# Antibody recognition of an XRE family transcriptional regulator

An isoleucine closes the target sequence, on a short tail beyond the last helix. The target is an XRE family transcriptional regulator from Enterobacterales, and the site takes in this tail and the neighbouring helices, which carry many acidic side chains. The binder is an antibody Fv. All structures and effects on binding described here are model predictions, not measurements.

Target sequence: MLKSSEVKLAKIIADLAIFLEFTSEELLDPDAAVEAMEQVAAELQLLDDEERSNLANIFIDLSNEYEGDKSEYVRDLPESLGLI

Starting antibody: VH: EVQLVESGGGLVQPGGSLRLSCAASGFTRGVIMDNWVRQAPGKGLEWVANIFALGGGTYYVDSVRGRFTISRDNAKNSLYLQMNSLRAEDTAVYYCARLVAEREGGRRRPKGYWGQGTLVTVSS VL: DIQMTQSPSTLSASVGDRVTITCRASQSVIFYLAWYQQKPRKAPKLLIYKADDLQSGVPSRFSGSGSGTEFTLTISSLQPDDFATYYCQQLYAPPRTFGGGTKVEIK

Predicted complex (target, then binder):
Amino acid sequence: MLKSSEVKLAKIIADLAIFLEFTSEELLDPDAAVEAMEQVAAELQLLDDEERSNLANIFIDLSNEYEGDKSEYVRDLPESLGLI
Amino acid sequence: EVQLVESGGGLVQPGGSLRLSCAASGFTRGVIMDNWVRQAPGKGLEWVANIFALGGGTYYVDSVRGRFTISRDNAKNSLYLQMNSLRAEDTAVYYCARLVAEREGGRRRPKGYWGQGTLVTVSS
Amino acid sequence: DIQMTQSPSTLSASVGDRVTITCRASQSVIFYLAWYQQKPRKAPKLLIYKADDLQSGVPSRFSGSGSGTEFTLTISSLQPDDFATYYCQQLYAPPRTFGGGTKVEIK
């Protein structure tokens, strides 16, 4: 079902996604950020229906560990990454 | 400012093909998902297909799987629906719909946009 | 496929009434439920996303609630502009099914 390693990997993905989304355009080219996220989404979309659903639930639960805009962003990751 | 405009509808015989287009303008970043939704005359809404902006995954309602293909052309900022082997039951107004994560008042919020629709009539 | 059952199918009401529309899913959709308004010969308009997130520009008399399998759209004080057909849609799993619609008519 849900394993500690799956939750930790999802948190790593969320933290990297936050970096790509919230880092200023002066420091990170937004086109490069989109390209990185495209690769993440494409790989995660190869998961089967149950795996995508489980990962989506993990992101929803993880969102409570963040505050403000970051929490909202993580809660929206299932849609943004095409898992739901 | 932002706009979705469908085109390509018309009258076609059963077994025929049509390609619907949806031209998007005024959008910048944050597209999450594009959809085709149809509505038969006098009936409710039926989701037909979606394509994700990131990753490009596609899904279809069973009644159109294998006959319809959704696609995007990012360079042209356009969404397409290729419809083959059309049946009378496919007669409907077809809408394109876009979900976008937009920053509004310092917050990033999902917003939904719809085109005006294009009529497809499948009749002998 | 997730079936969405919407009730009532037709509702007669007067300006100022509180209107409640219900949508039930055949299995949990968590909070992935949207509400739309459609007027005759017009495209649908998204009112509420993720069960309770009101779209900008939508009057505050509209609200959504619910999670899991039961969801409600409420119009606290019906206005003339609110006579329309309302649809719910689940966005949890393809096919992204709509409810059958609720037509809100003048009494």

Residues are numbered sequentially along each chain. Each variant is compared with its parent, the best design up to that point.

## 1. Heavy-chain positions 34, 52 and 105

The first variant combines heavy-chain Asp34→Lys, Phe52→Tyr and Gly105→Asp. Phe52 rests against target Gly82, while the other two make no steady contact.

Predicted affinity is far lower, and the starting design remains the parent. The variant has no reliable pose, so contacts cannot explain the loss. The altered charges may be responsible, but neither is tested alone.

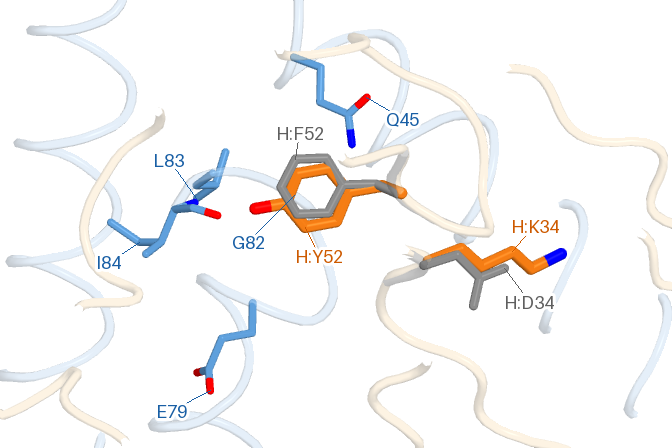
Heavy-chain Phe52→Tyr and Asp34→Lys, laid onto the parent's pose near target Gln45, Gly82 and Ile84, with old side chains gray, new ones orange and target residues blue. Throughout, dashed lines are the polar contacts of just the one model drawn; the text follows the consensus of the predictions, so the two can differ.

## 2. Heavy-chain 106 and 107, light-chain 49 and 91

Heavy-chain Gly106→Ile and Arg107→Gln accompany light-chain Tyr49→Val and Leu91→Met. Arg107 forms a salt bridge with target Glu72, and Tyr49 packs against and hydrogen-bonds to target Glu79. Gly106 and Leu91 only graze the target.

The variant ranks far worse. Gln107 merely brushes target Asp69 and Glu72, Val49 has no steady contact, and the other two remain marginal. Giving up polar partners for the target's carboxylates, with nothing in return, is the likely cost.

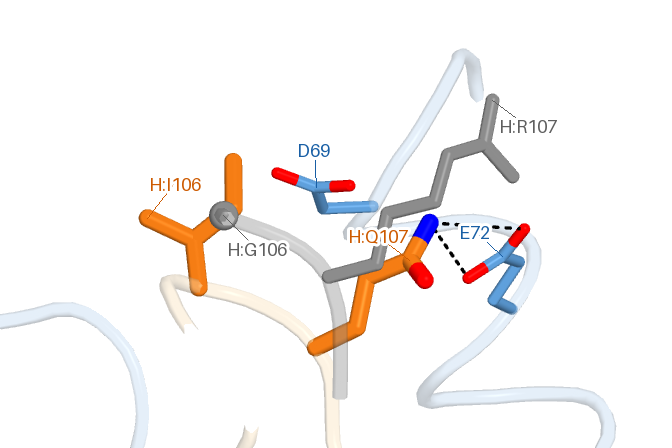
Heavy-chain Arg107→Gln and Gly106→Ile beside target Asp69 and Glu72.

## 3. Light-chain positions 31 and 32

Light-chain Phe31→Trp and Tyr32→Phe alter adjacent rings. Phe31 lies against target Ile60 and Arg75, and Tyr32 against target Ile60, Glu79 and Ile84.

The pair is predicted to diminish binding. Both new rings keep the same partners, so the contacts leave the loss unexplained; the indole's bulk or the missing hydroxyl may matter.

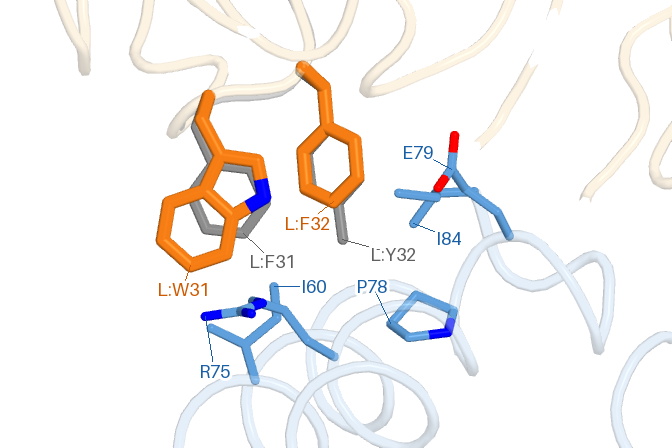
Light-chain Tyr32→Phe and Phe31→Trp with target Ile60, Arg75, Glu79 and Ile84.

## 4. Heavy-chain 57, light-chain 32 and 49

Heavy-chain Gly57→Gln joins light-chain Tyr32→Asn and Tyr49→Arg. The backbone of Gly57 hydrogen-bonds to target Gln45, and both tyrosines touch target Glu79.

This variant is expected to be a much weaker binder. Gln57 keeps the bond and adds packing. Light-chain Arg49 and Arg96 form salt bridges with Glu79, but light-chain Lys50 loses its own, and Asn32 scarcely reaches target Ile60 and Ile84. Extra charge pairing apparently cannot replace aromatic packing here.

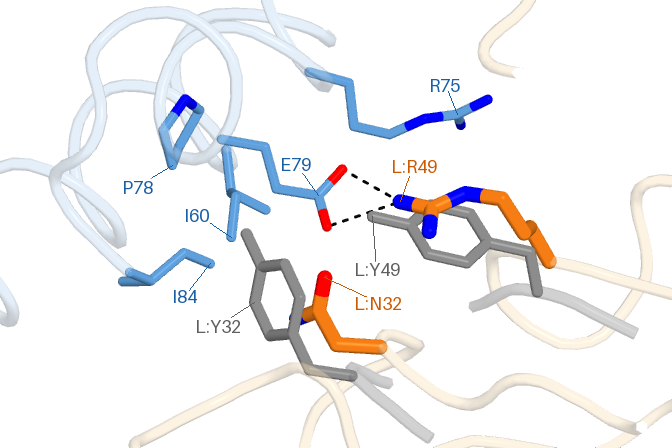
Light-chain Tyr32→Asn and Tyr49→Arg near target Ile60, Glu79 and Ile84.

## 5. Heavy-chain 52, 101 and 107, light-chain 91

Heavy-chain Phe52→Tyr, Ala101→His and Arg107→Lys come with light-chain Leu91→Gly. Phe52 touches target Gly82 and Arg107 pairs with target Glu72; Ala101 has no steady partner, and Leu91 skims target Ile84.

Predicted affinity is higher, and this variant becomes the parent. Tyr52 adds a hydrogen bond to the Ile84 backbone, and His101 packs against target Asp76. Gly91 remains marginal. The new contacts plausibly outweigh the salt bridge that Lys107 gives up, though no single mutation can be credited.

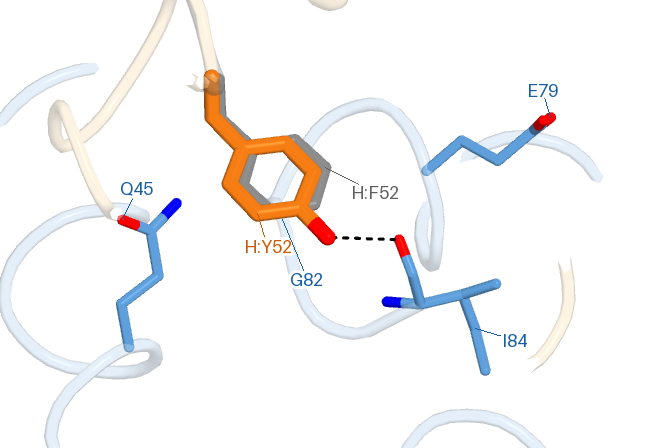
Heavy-chain Phe52→Tyr with target Gln45, Glu79, Gly82 and Ile84.

## 6. Heavy-chain positions 29 and 108

The mutations are heavy-chain Arg29→Gln and Arg108→Lys. Arg29 pairs with target Asp31, while Arg108 bridges target Glu21 and Asp76 and lies against Tyr73.

The variant is predicted to bind more weakly. Gln29 has no steady contact, and Lys108 retains only Glu21. Heavy-chain His101 trades target Asp76 for Ser80. Arginine's broad, flat guanidinium group probably engages acids and a ring together better than lysine's compact amine does.

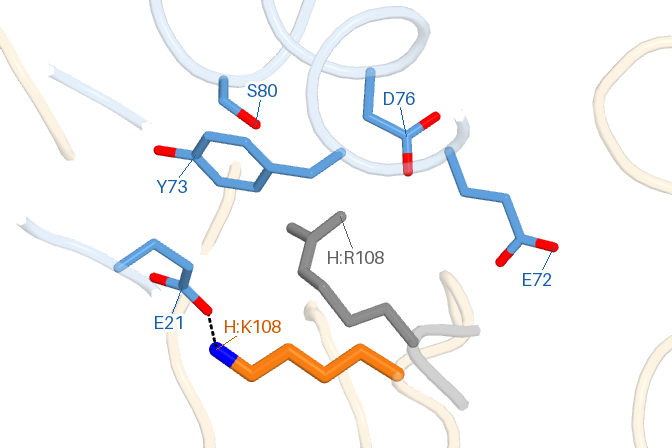
Heavy-chain Arg108→Lys among target Glu21, Tyr73 and Asp76.

## 7. Heavy-chain 101 and 108, light-chain 30 and 32

Heavy-chain His101→Tyr and Arg108→Val are combined with light-chain Ile30→Leu and Tyr32→Trp. On the target, His101 touches Asp76, Arg108 holds Glu21, Tyr73 and Asp76, Ile30 grazes Asn57 and Ile60, and Tyr32 covers Ile60, Glu79 and Ile84.

The combination ranks worse. Tyr101 gains a hydrogen bond to Glu79, but Val108 loses steady contact and Trp32 exchanges Ile60 for target Pro78. Light-chain Lys50 also loses Glu79, and light-chain Tyr92 loses Ile84. These losses seem to outweigh the gains.

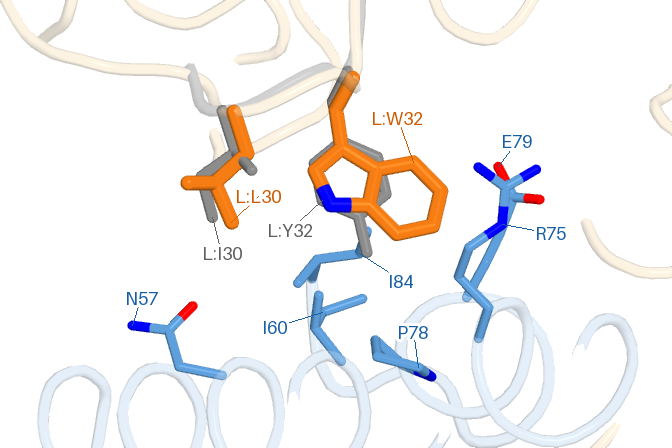
Light-chain Tyr32→Trp and Ile30→Leu near target Asn57, Ile60, Pro78 and Ile84.

## 8. Heavy-chain 55, light-chain 31

Heavy-chain Gly55→Pro is paired with light-chain Phe31→Trp. The Gly55 backbone hydrogen-bonds to target Glu38, and Phe31 covers target Ile60 and Arg75.

Predicted affinity is much lower. Trp31 keeps its partners, but Pro55 lies against target Ala42 instead, and heavy-chain Gly57 loses its bond to target Gln45. Proline's rigid ring may distort a loop that relies on glycine's flexibility.

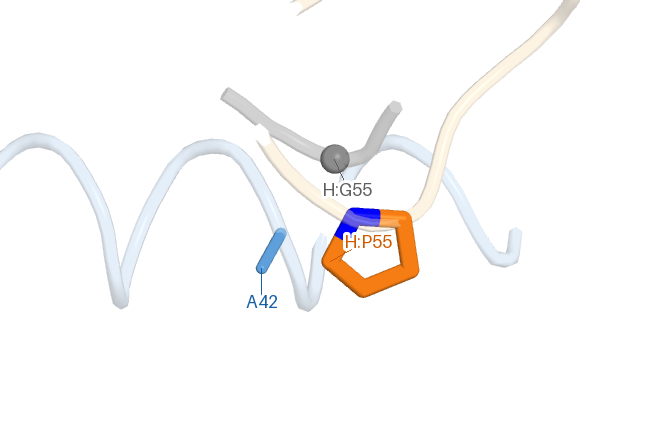
Heavy-chain Gly55→Pro beside target Ala42, with the old binder laid onto the new pose.

## 9. Light-chain positions 92 and 96

Light-chain Tyr92→Val and Arg96→Ile both concern target Ile84: Tyr92 packs against it, and Arg96 hydrogen-bonds to its backbone.

The pair is predicted to diminish binding sharply. Val92 hardly reaches Ile84, and Ile96 makes no steady contact. These shorter aliphatic side chains presumably leave the tail without a ring to rest on or a donor for its backbone.

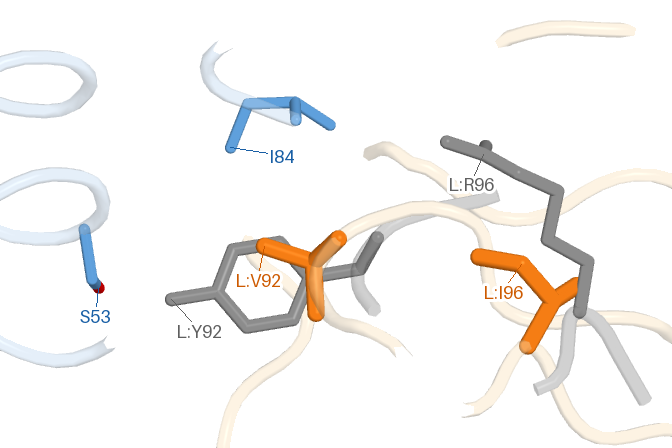
Light-chain Tyr92→Val and Arg96→Ile near target Ser53 and Ile84.

## 10. Heavy-chain positions 52 and 55

Heavy-chain Tyr52→Gln removes a ring that touches target Gly82 and bonds to the Ile84 backbone. Heavy-chain Gly55→Asp changes the residue bonded to target Glu38.

A much weaker binder is expected. No dependable pose emerges, so explanation is tentative: the ring may be needed, and aspartate could be repelled by Glu38.

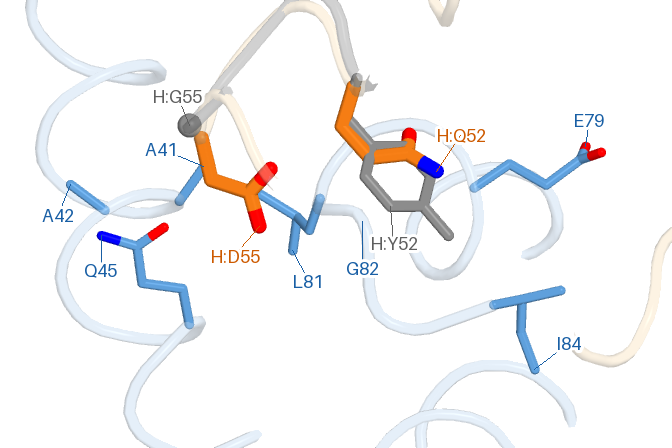
Heavy-chain Gly55→Asp and Tyr52→Gln near target Ala42, Gln45, Gly82 and Ile84.

## 11. Heavy-chain 52, 54 and 55, light-chain 91

Heavy-chain Tyr52→Leu, Leu54→Thr and Gly55→Tyr accompany light-chain Gly91→Val. Tyr52 holds the target's tail, Leu54 touches target Glu38 and Gln45, Gly55 bonds to Glu38, and Gly91 skims target Ile84.

The variant ranks far worse. Its pose is too uncertain to interpret, although it shares with the previous variant a lost ring at 52 and a side chain added at 55.

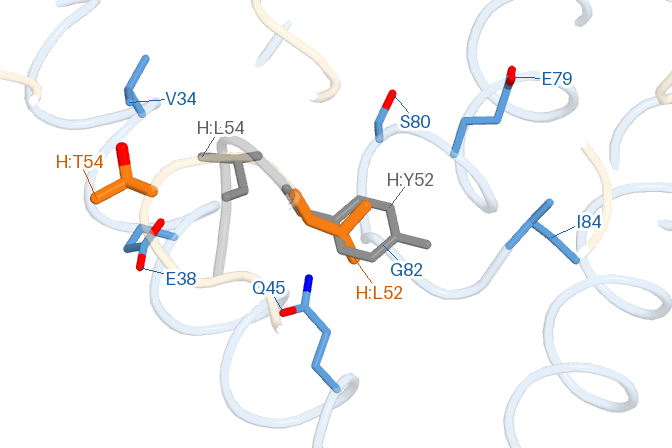
Heavy-chain Leu54→Thr and Tyr52→Leu, laid onto the parent's pose near target Glu38, Gln45 and Gly82.

## 12. Heavy-chain positions 33, 52 and 107

This variant carries heavy-chain Met33→Trp, Tyr52→His and Lys107→Arg. Met33 has no steady contact, Tyr52 engages target Gly82 and Ile84, and Lys107 brushes target Asp69.

It is predicted to bind more tightly and becomes the parent. Trp33 takes over packing on Gly82 and bonding to the Ile84 backbone, and also packs against Ile84. His52 nestles against target Gln45, Leu81 and Gly82, hydrogen-bonding to Gln45 and the backbone of target Glu79, Ser80 and Gly82. Arg107 regains target Glu72.

Heavy-chain Leu54, Gly55 and Tyr59 lose hydrogen bonds, but the two rings probably compensate. A helix end exposes backbone groups that suit a small polar ring.

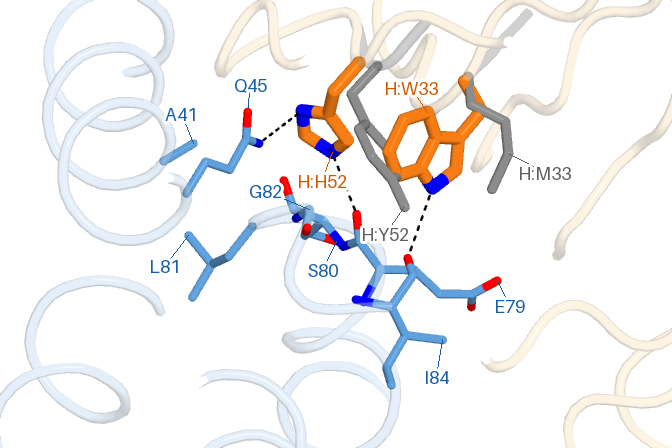
Heavy-chain Tyr52→His and Met33→Trp with target Gln45, Leu81, Gly82 and Ile84.

## 13. Heavy-chain positions 57 and 110

Heavy-chain Gly57→Ala and Pro110→Thr are made together. Gly57 bonds through its backbone to target Gln45, and Pro110 has no steady contact.

The pair is predicted to boost binding and is carried forward. Ala57 keeps the bond and adds packing on Gln45. Heavy-chain Gly56, Tyr59 and Arg103 gain polar contacts with target Gln45, Arg52 and Asp69, respectively. The methyl group may settle its loop, although Thr110, still without a steady partner, could act indirectly.

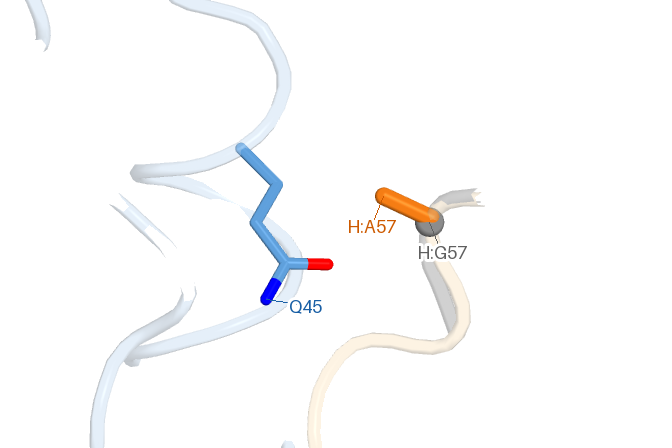
Heavy-chain Gly57→Ala beside target Gln45.

## 14. Heavy-chain 108, light-chain 31, 49 and 91

Heavy-chain Arg108→Met joins light-chain Phe31→Met, Tyr49→His and Gly91→Met. On the target, Arg108 pairs with Glu21 and lies against Asp69, Glu72 and Tyr73. Phe31 covers Ile60 and Arg75, Tyr49 holds Glu79, and Gly91 grazes Ile84.

Predicted affinity is lower. Met108 makes only glancing contacts, Met31 loses Arg75, His49 keeps the hydrogen bond without the packing, and Met91 adds nothing. Methionine has length, but presumably lacks the charge and flat surface these patches favor.

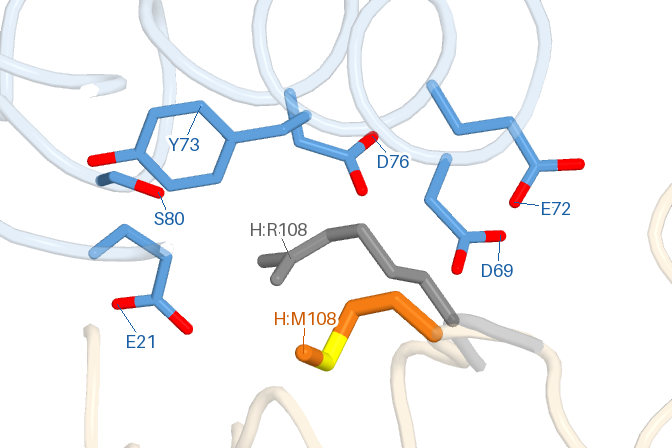
Heavy-chain Arg108→Met among target Glu21, Asp69, Glu72 and Tyr73.

## 15. Heavy-chain positions 54, 103, 106 and 108

The heavy-chain mutations are Leu54→Ile, Arg103→Lys, Gly106→Arg and Arg108→Ala. Leu54 touches target Glu38, both arginines pair with target Glu21, and target Asp69 pairs with Arg103 and is brushed by Gly106.

The variant is predicted to bind far more weakly. Ile54 adds packing on target Ala41, but Lys103 and Ala108 lose the salt bridges, and Arg106 forms none. Positive charge seems useful only where it is well placed.

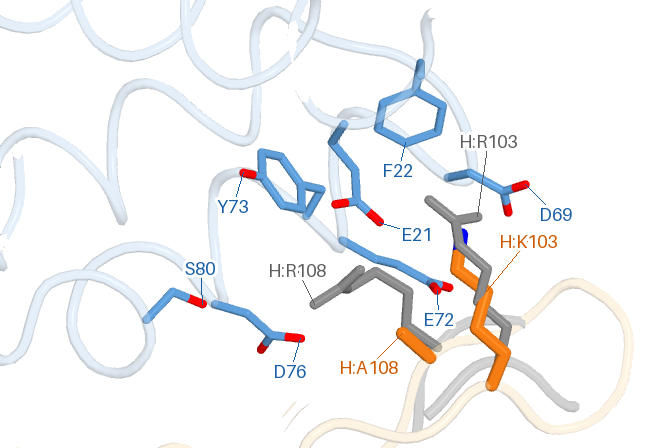
Heavy-chain Arg108→Ala and Arg103→Lys near target Glu21, Asp69, Glu72 and Tyr73.

## 16. Heavy-chain positions 32, 52 and 108

Heavy-chain Ile32→Asn, His52→Tyr and Arg108→Lys alter residues that engage, respectively, target Glu79, the helix end around Gly82, and the Glu21 patch.

The variant ranks far worse. Asn32 loses contact, Lys108 keeps only Glu21, and Tyr52 keeps only Gly82. Heavy-chain Trp33 shifts from Gly82 and target Ile84 to Glu79. Tyrosine, acceptable beside Met33, may crowd the larger tryptophan.

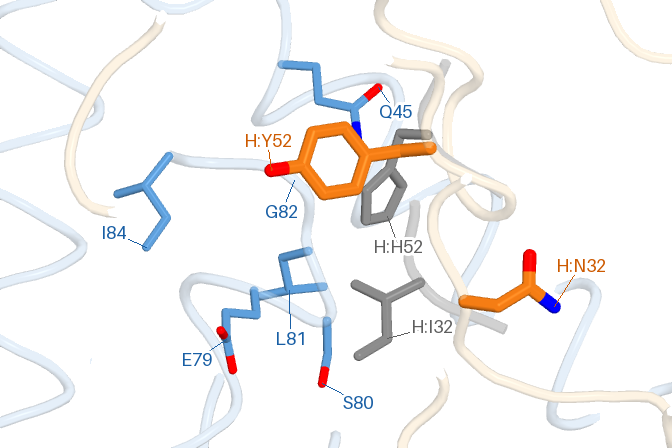
Heavy-chain His52→Tyr and Ile32→Asn near target Gln45, Glu79 and Gly82.

## 17. Heavy-chain positions 52, 57, 101 and 105

Heavy-chain His52→Tyr comes with Ala57→Gly, His101→Val and Gly105→Asp. His52 and Ala57 both engage target Gln45, His52 also holds the helix end, and His101 touches target Asp76 and Ser80. Gly105 has no steady partner.

Predicted affinity is far lower. Gly57 loses its packing, Val101 only grazes Asp76, and Asp105 finds no partner. Tyr52 bonds to the backbone of target Ile84 while heavy-chain Trp33 again leaves the tail, suggesting that the two compete for it.

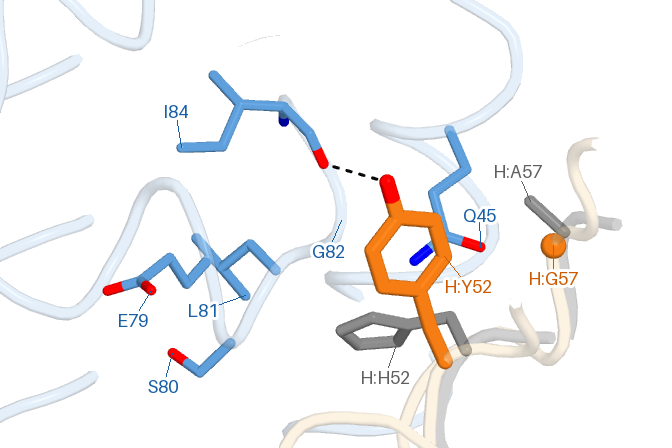
Heavy-chain His52→Tyr and Ala57→Gly near target Gln45, Gly82 and Ile84.

## What the target asks of a binder

The best design is variant 13, which ranks far better than the start and has a confidently predicted interface. It carries heavy-chain Met33→Trp, Phe52→His, Gly57→Ala, Ala101→His and Pro110→Thr, with light-chain Leu91→Gly.

Final antibody: VH: EVQLVESGGGLVQPGGSLRLSCAASGFTRGVIWDNWVRQAPGKGLEWVANIHALGGATYYVDSVRGRFTISRDNAKNSLYLQMNSLRAEDTAVYYCARLVHEREGGRRRTKGYWGQGTLVTVSS VL: DIQMTQSPSTLSASVGDRVTITCRASQSVIFYLAWYQQKPRKAPKLLIYKADDLQSGVPSRFSGSGSGTEFTLTISSLQPDDFATYYCQQGYAPPRTFGGGTKVEIK

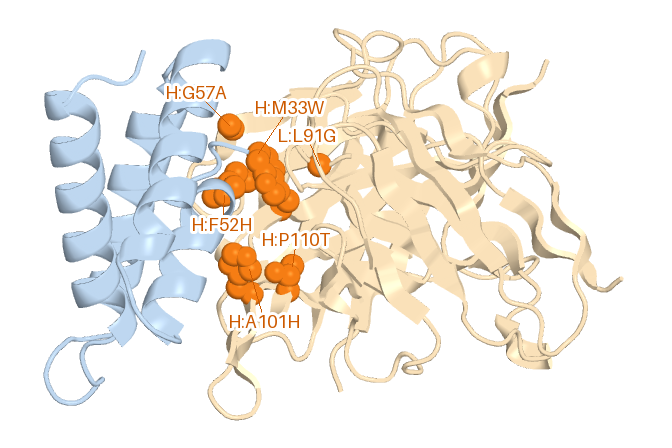
The final complex, with the target pale blue, the binder pale orange and side chains that differ from the start as orange spheres.

The predictions favor rings and hydrogen-bond donors around the target's tail. Heavy-chain Trp33 and light-chain Tyr32 and Tyr92 surround target Ile84, while heavy-chain His52 links the helix end to target Gln45. Small residues suit heavy-chain positions 55 to 57, with alanine at 57 packing on Gln45.

The acidic surface favors arginine at heavy-chain 103 and 108, facing target Glu21 and Asp69, and histidine at heavy-chain 101, against target Asp76 and Ser80. Light-chain Tyr49 and Lys50 hold target Glu79, and light-chain Phe31 covers target Ile60 and Arg75.

The predictions disfavor replacing those arginines, even with lysine, stripping the light-chain rings or light-chain Arg96, substituting heavy-chain Gly55, and placing heavy-chain Tyr52 beside Trp33. Because every variant changes several residues, these preferences are inferred from combinations.